The target is a hydrophobin from a fungus of the order Sordariales, and the binder is a nanobody. All structures and binding effects described here are computed, and none has been measured.

Target sequence: MQVTTFAILTAALAGNALAIGDCVPGRFYCGFTFLDSQTNIARWRPILEGALDAAHPPVSHSLISDVLYICQTPTSVIVDEACPLFDNKRCQPKESTLCGGPNGVNACCAK

Starting nanobody: QVQLQESGGGLVQAGGSLRLSCAASGSTFSERMMGWYRQAPGKQRELLASIVKDGIPIYADSVKDRFTISRDNAKNTVYLQINSLKPEDTAVYYCNSQLSQASPKGDEYWGQGTQVTVSS

Residues are numbered sequentially along each chain, not by an antibody scheme. The starting design sits mainly on a nonpolar stretch of the target. In CDR2, I58 lies against the target's P25, I70, Q72 and I78, with its neighbor I56 also resting on I78. M33 of CDR1 and Q101 of CDR3 meet the target's F28, and framework residue L47 covers the target's G26. Each step makes one or more replacements in the parent sequence, the best design so far.

What happens when P57V puts valine in place of a CDR2 proline? Predicted affinity falls sharply. The proline only grazes the target's Q72, and the variant cannot be placed reliably. So light a contact explains little, but proline restricts the backbone and may hold the binder's I56 and I58 in position.

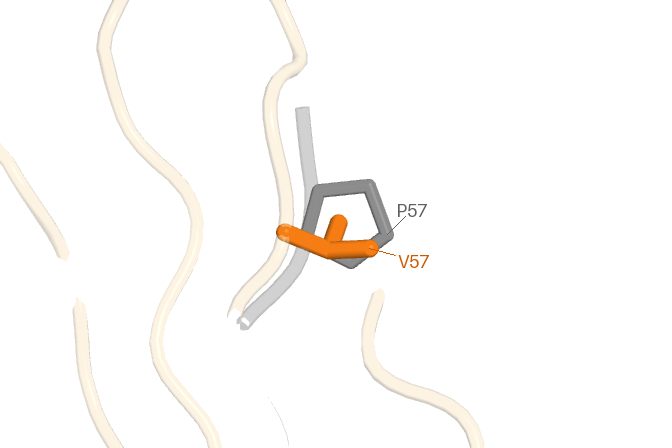
P57V overlaid on the parent's pose, with no target residue near enough to draw; in the close-ups, old side chains are gray, new ones orange and target residues blue. The close-ups each come from a single predicted structure, whose polar contacts are dashed; a bond that most other predictions lack is treated as absent in the text.

How does S100Y, an aromatic ring for a small hydroxyl in CDR3, fare? The calculation strongly disfavors it. The serine lightly touches the target's D80 and E81, while the tyrosine variant finds no dependable binding mode. The ring probably needs more room than this site offers.

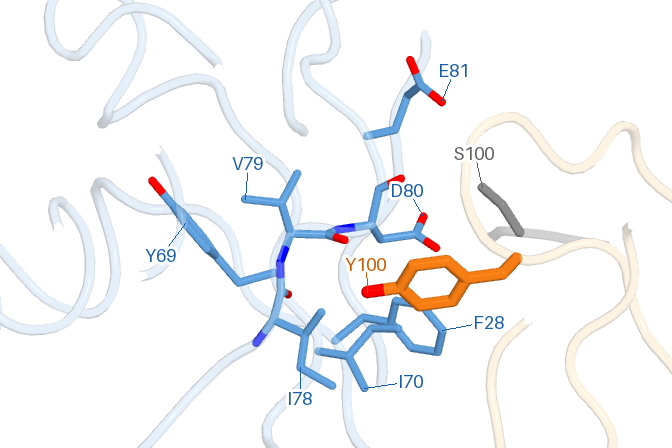
S100Y overlaid on the parent's pose, near target residues F28, I70, D80 and E81.

And S100M, with a flexible side chain at the same place? Predicted affinity falls, though less steeply, and the pose is again uncertain. Both replacements are larger and less polar than serine, which suggests that a small polar group suits the space beside the target's acidic pair.

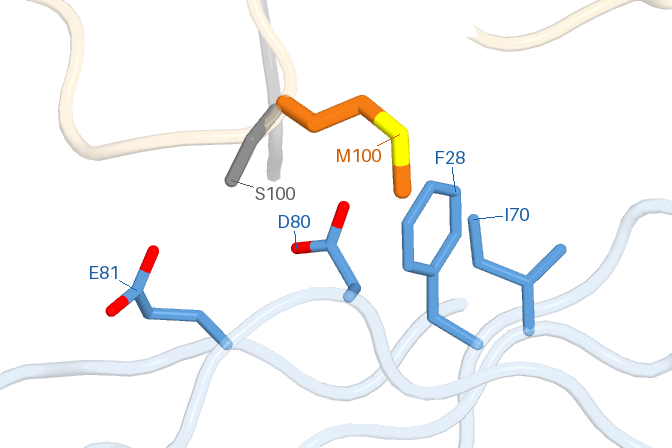
S100M overlaid on the parent's pose, with target residues F28, I70, D80 and E81.

What does a negative charge in CDR2, I58E, do? It brings a large drop in predicted affinity. Isoleucine fits against the target's P25, I70, Q72 and I78, whereas the glutamate variant has no trustworthy placement. A carboxylate would likely give up water on this mostly nonpolar patch and gain little in return.

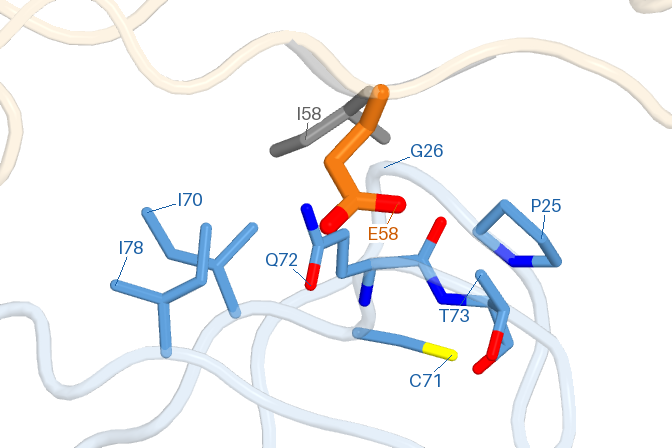
I58E overlaid on the parent's pose, among target residues P25, I70, Q72 and I78.

Where does Q101R, a positive charge in CDR3, lead? It is disfavored by the calculation. Glutamine rests on the target's F28, and with arginine the model no longer settles on a pose. Although the target's D80 and E81 are nearby, the long side chain may not fit in a way that uses their charge.

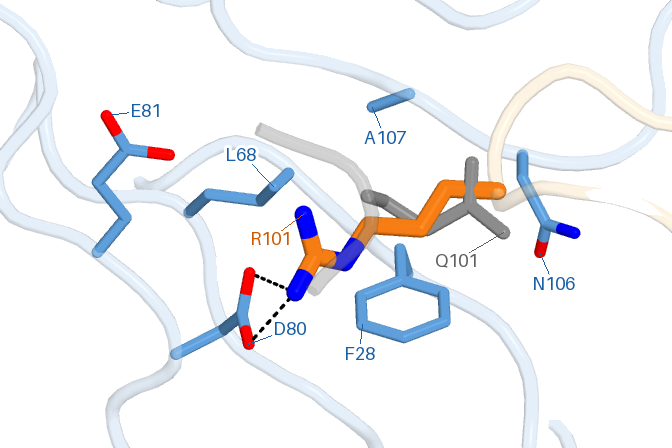
Q101R with target residues F28, L68, D80 and E81.

What about K105L, which removes a charge farther along CDR3? Predicted affinity goes down. Lysine skims the target's loop at T97, L98 and C99, and the leucine variant's position is unresolved. These faint contacts do not explain the loss, though a partly exposed site may prefer a water-friendly tip.

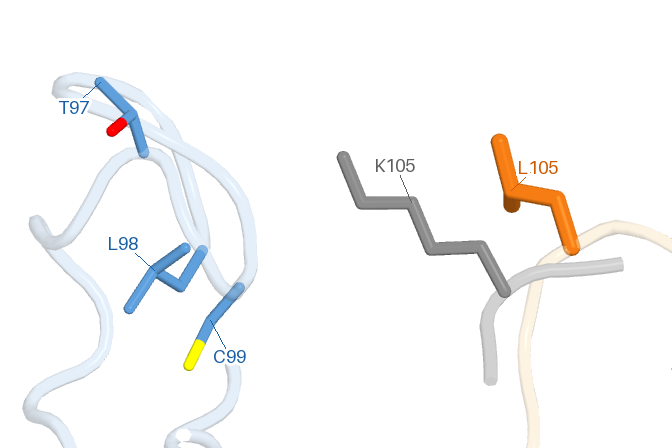
K105L overlaid on the parent's pose, beside target residues T97, L98 and C99.

How does CDR1 respond to M33R? The computed loss of affinity is large. Methionine leans on the target's F28, but arginine leaves the complex without a reliable arrangement. A bulky charged group is plausibly a poor substitute for nonpolar packing against that ring.

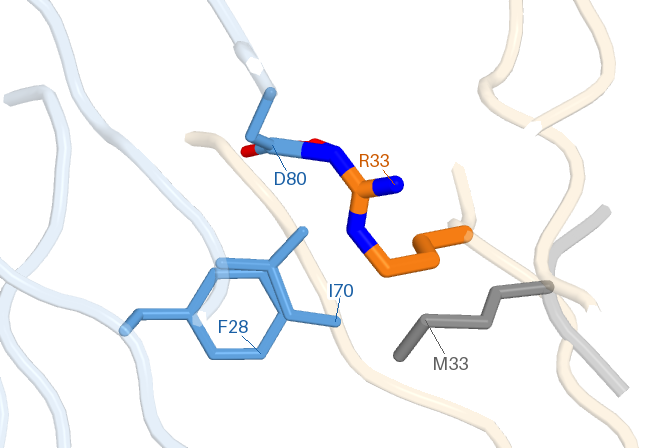
M33R with target residues F28, I70 and D80.

What follows from A102N, a polar amide for a methyl group in CDR3? The calculation disfavors it. Alanine brushes the target's L68, D80, E81, K89 and C109, and no clear pose emerges with asparagine. With neighbors all around, there may be little space for anything larger.

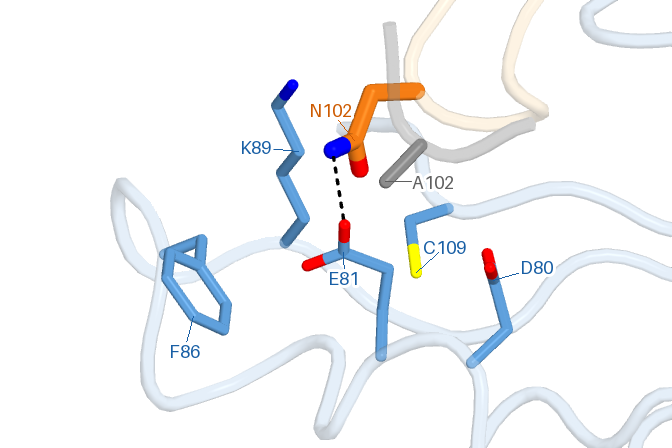
A102N with target residues D80, E81, K89 and C109.

What if CDR2 and CDR3 change together, in I58M+K105Y? Predicted affinity falls a long way. The parent's isoleucine covers the patch around the target's I70 and its lysine grazes the loop around the target's L98, but the variant's contacts are uncertain. Methionine may lack the branched shape the patch suits, or tyrosine may sit badly at the loop; the effects cannot be separated.

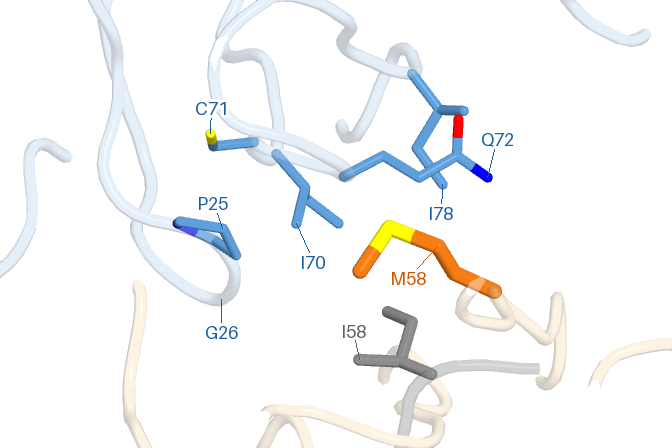
I58M, from I58M+K105Y, with target residues P25, I70, Q72 and I78.

How does V52F, a larger nonpolar residue in CDR2, turn out? It is heavily disfavored in the calculation. Valine just reaches the target's I70 and I78, and the phenylalanine variant cannot be positioned with confidence. A light contact need not mean spare room, and the ring may crowd the target or its own loop.

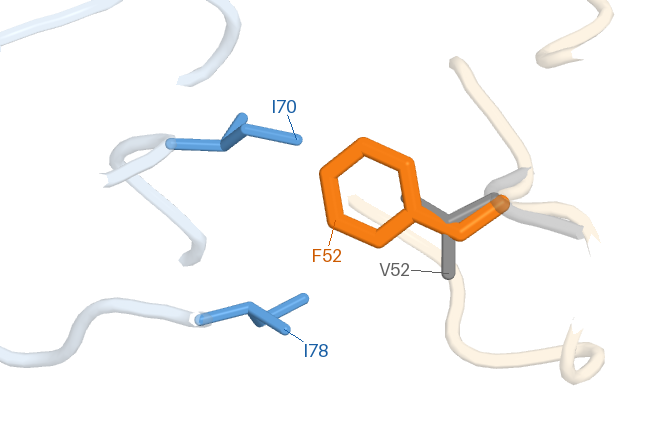
V52F overlaid on the parent's pose, next to target residues I70 and I78.

What does Q101Y bring to CDR3? Predicted affinity drops steeply. Glutamine's contact with the target's F28 gives way to an ill-defined pose. Tyrosine could in principle stack on phenylalanine, but like arginine it may be too large here.

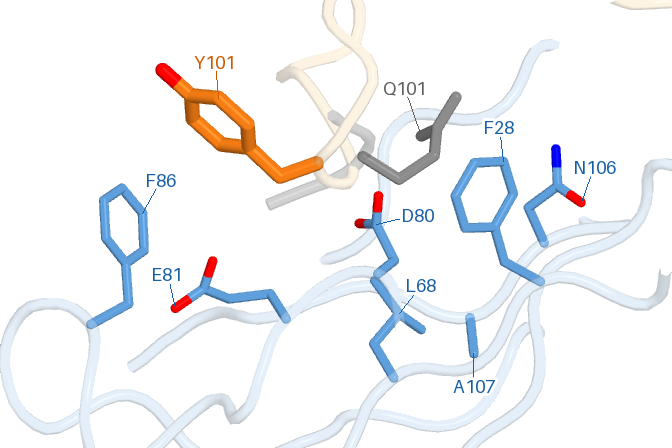
Q101Y with target residues F28, L68, D80 and E81.

And the CDR2 pair D54Y+P57R? The calculation comes down strongly against it. The aspartate has no lasting contact with the target, the proline only grazes the target's Q72, and the variant has no dependable pose. Losing the proline may again disturb the loop, though the tyrosine could also contribute.

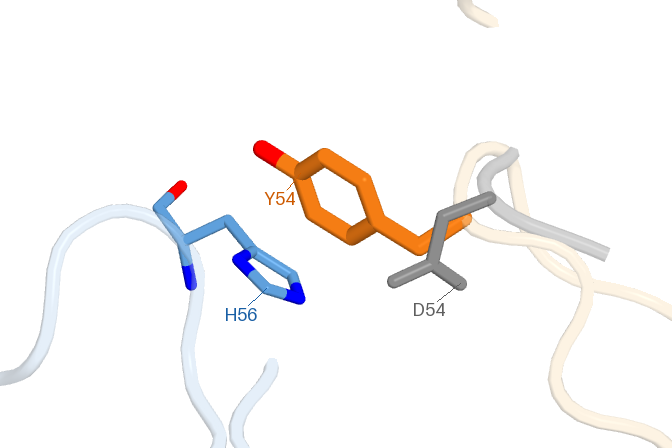
D54Y, from D54Y+P57R, overlaid on the parent's pose near the target's H56.

What comes of Q101H, which puts an imidazole in CDR3? Predicted affinity rises, and this variant becomes the parent sequence. Where glutamine lay on the target's F28, histidine makes light contact with the target's L68, D80, E81, C108 and C109. Its polar ring is more compact than arginine or tyrosine, which may let it settle beside the acidic residues where they could not.

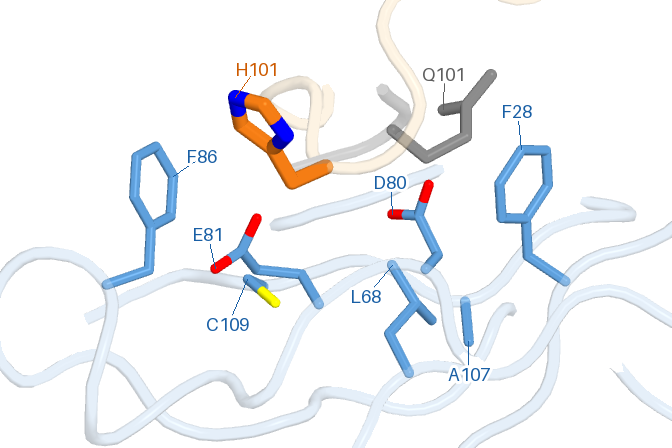
Q101H with target residues F28, L68, D80, E81 and C109.

With histidine in place, what is the effect of Q98I in CDR3? It is favored by the calculation and carried forward. The glutamine's hydrogen bond to the target's N106 is exchanged for isoleucine packing against the target's F28. Covering that ring is apparently worth more than a hydrogen bond for which water can compete.

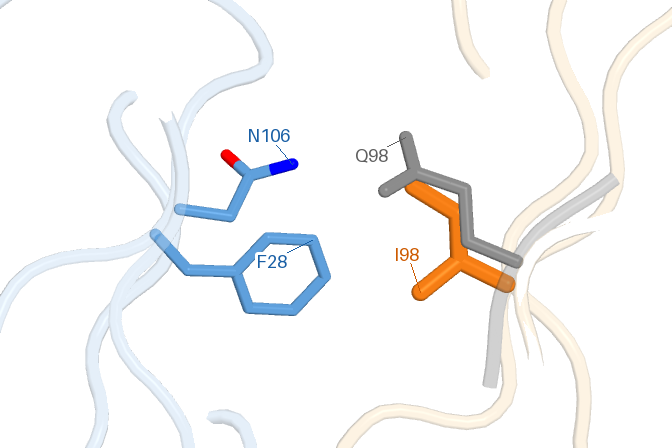
Q98I with target residues F28 and N106.

How do leucines in CDR1 and CDR3, M33L+G106L, fare? Predicted affinity climbs sharply, and both join the parent sequence. The binder's L33 keeps the contacts that methionine now makes with the target's F28 and I70. The glycine had no steady contact, but the binder's L106 nestles against the target's C99 and C108 and forms a hydrogen bond, backbone to backbone, with the target's L98. The binder's S103 also gains a hydrogen bond to the target's K89. The new contacts suggest a better anchored CDR3, but neither replacement is tested alone, so the credit belongs to the pair.

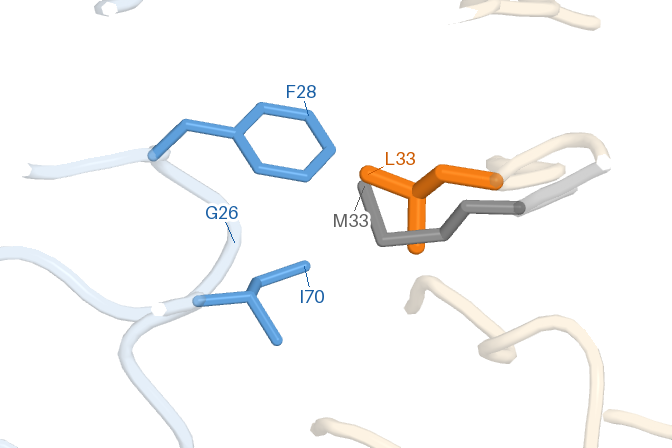
M33L, from M33L+G106L, with target residues G26, F28 and I70.

What does A102P do in this version of CDR3? Predicted affinity falls greatly, so the parent sequence stays. Alanine here lightly touches the target's C109, and the proline variant has no well-defined pose. Proline adds bulk, restricts the backbone and removes its amide hydrogen, any of which could upset the loop. Together with A102N, this suggests a preference for alanine's small size.

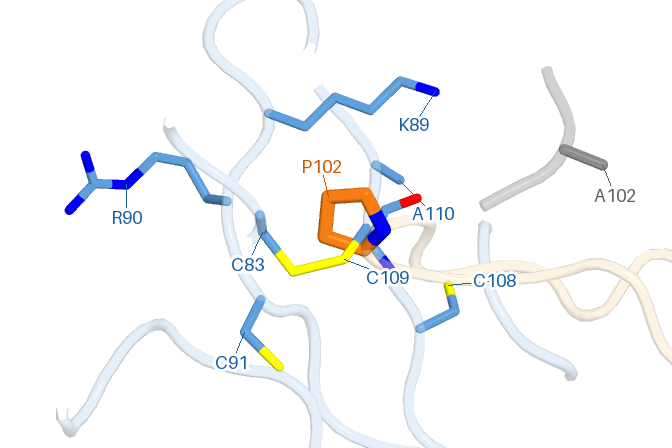
A102P overlaid on the parent's pose, near target residues K89, C108 and C109.

The best design overall carries M33L+Q98I+Q101H+G106L. Its predicted affinity is far above that of the start, and its interface is modelled with confidence.

Final nanobody: QVQLQESGGGLVQAGGSLRLSCAASGSTFSERLMGWYRQAPGKQRELLASIVKDGIPIYADSVKDRFTISRDNAKNTVYLQINSLKPEDTAVYYCNSILSHASPKLDEYWGQGTQVTVSS

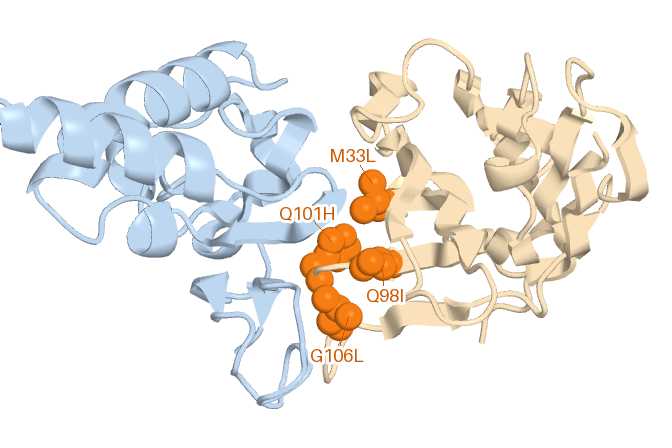
The final complex, with the target pale blue, the binder pale orange and the side chains that differ from the start shown as orange spheres.

For this target, the predictions favor moderately sized aliphatic side chains over the nonpolar face. The binder's L33 and I98 cover the target's F28, the binder's L33, V52 and I58 meet the target's I70, and the binder's I56 rests on the target's I78. The binder's I58 also reaches the target's P25, G26 and Q72.

Along the target's charged edge, the predictions favor polar partners, compact ones in CDR3. The binder's S100 touches the target's F28 and hydrogen bonds to its D80 and, backbone to backbone, its C109. The binder's H101 lies against the target's E81, and both its backbone and the binder's S103 hydrogen bond to the target's K89. From CDR2, K53 forms a salt bridge with the target's E81 and a hydrogen bond to the backbone of its D80. Farther along, the binder's K105 rests on the target's L98, while the binder's L106 pairs with that residue's backbone and covers the target's C99 and C108.

The calculation disfavors charge at binder positions 33 and 58, extra bulk at 52, 100 and 102, and arginine or tyrosine at 101. It also favors keeping the binder's P57 and K105, a reminder that a residue with little initial contact is not necessarily free to change.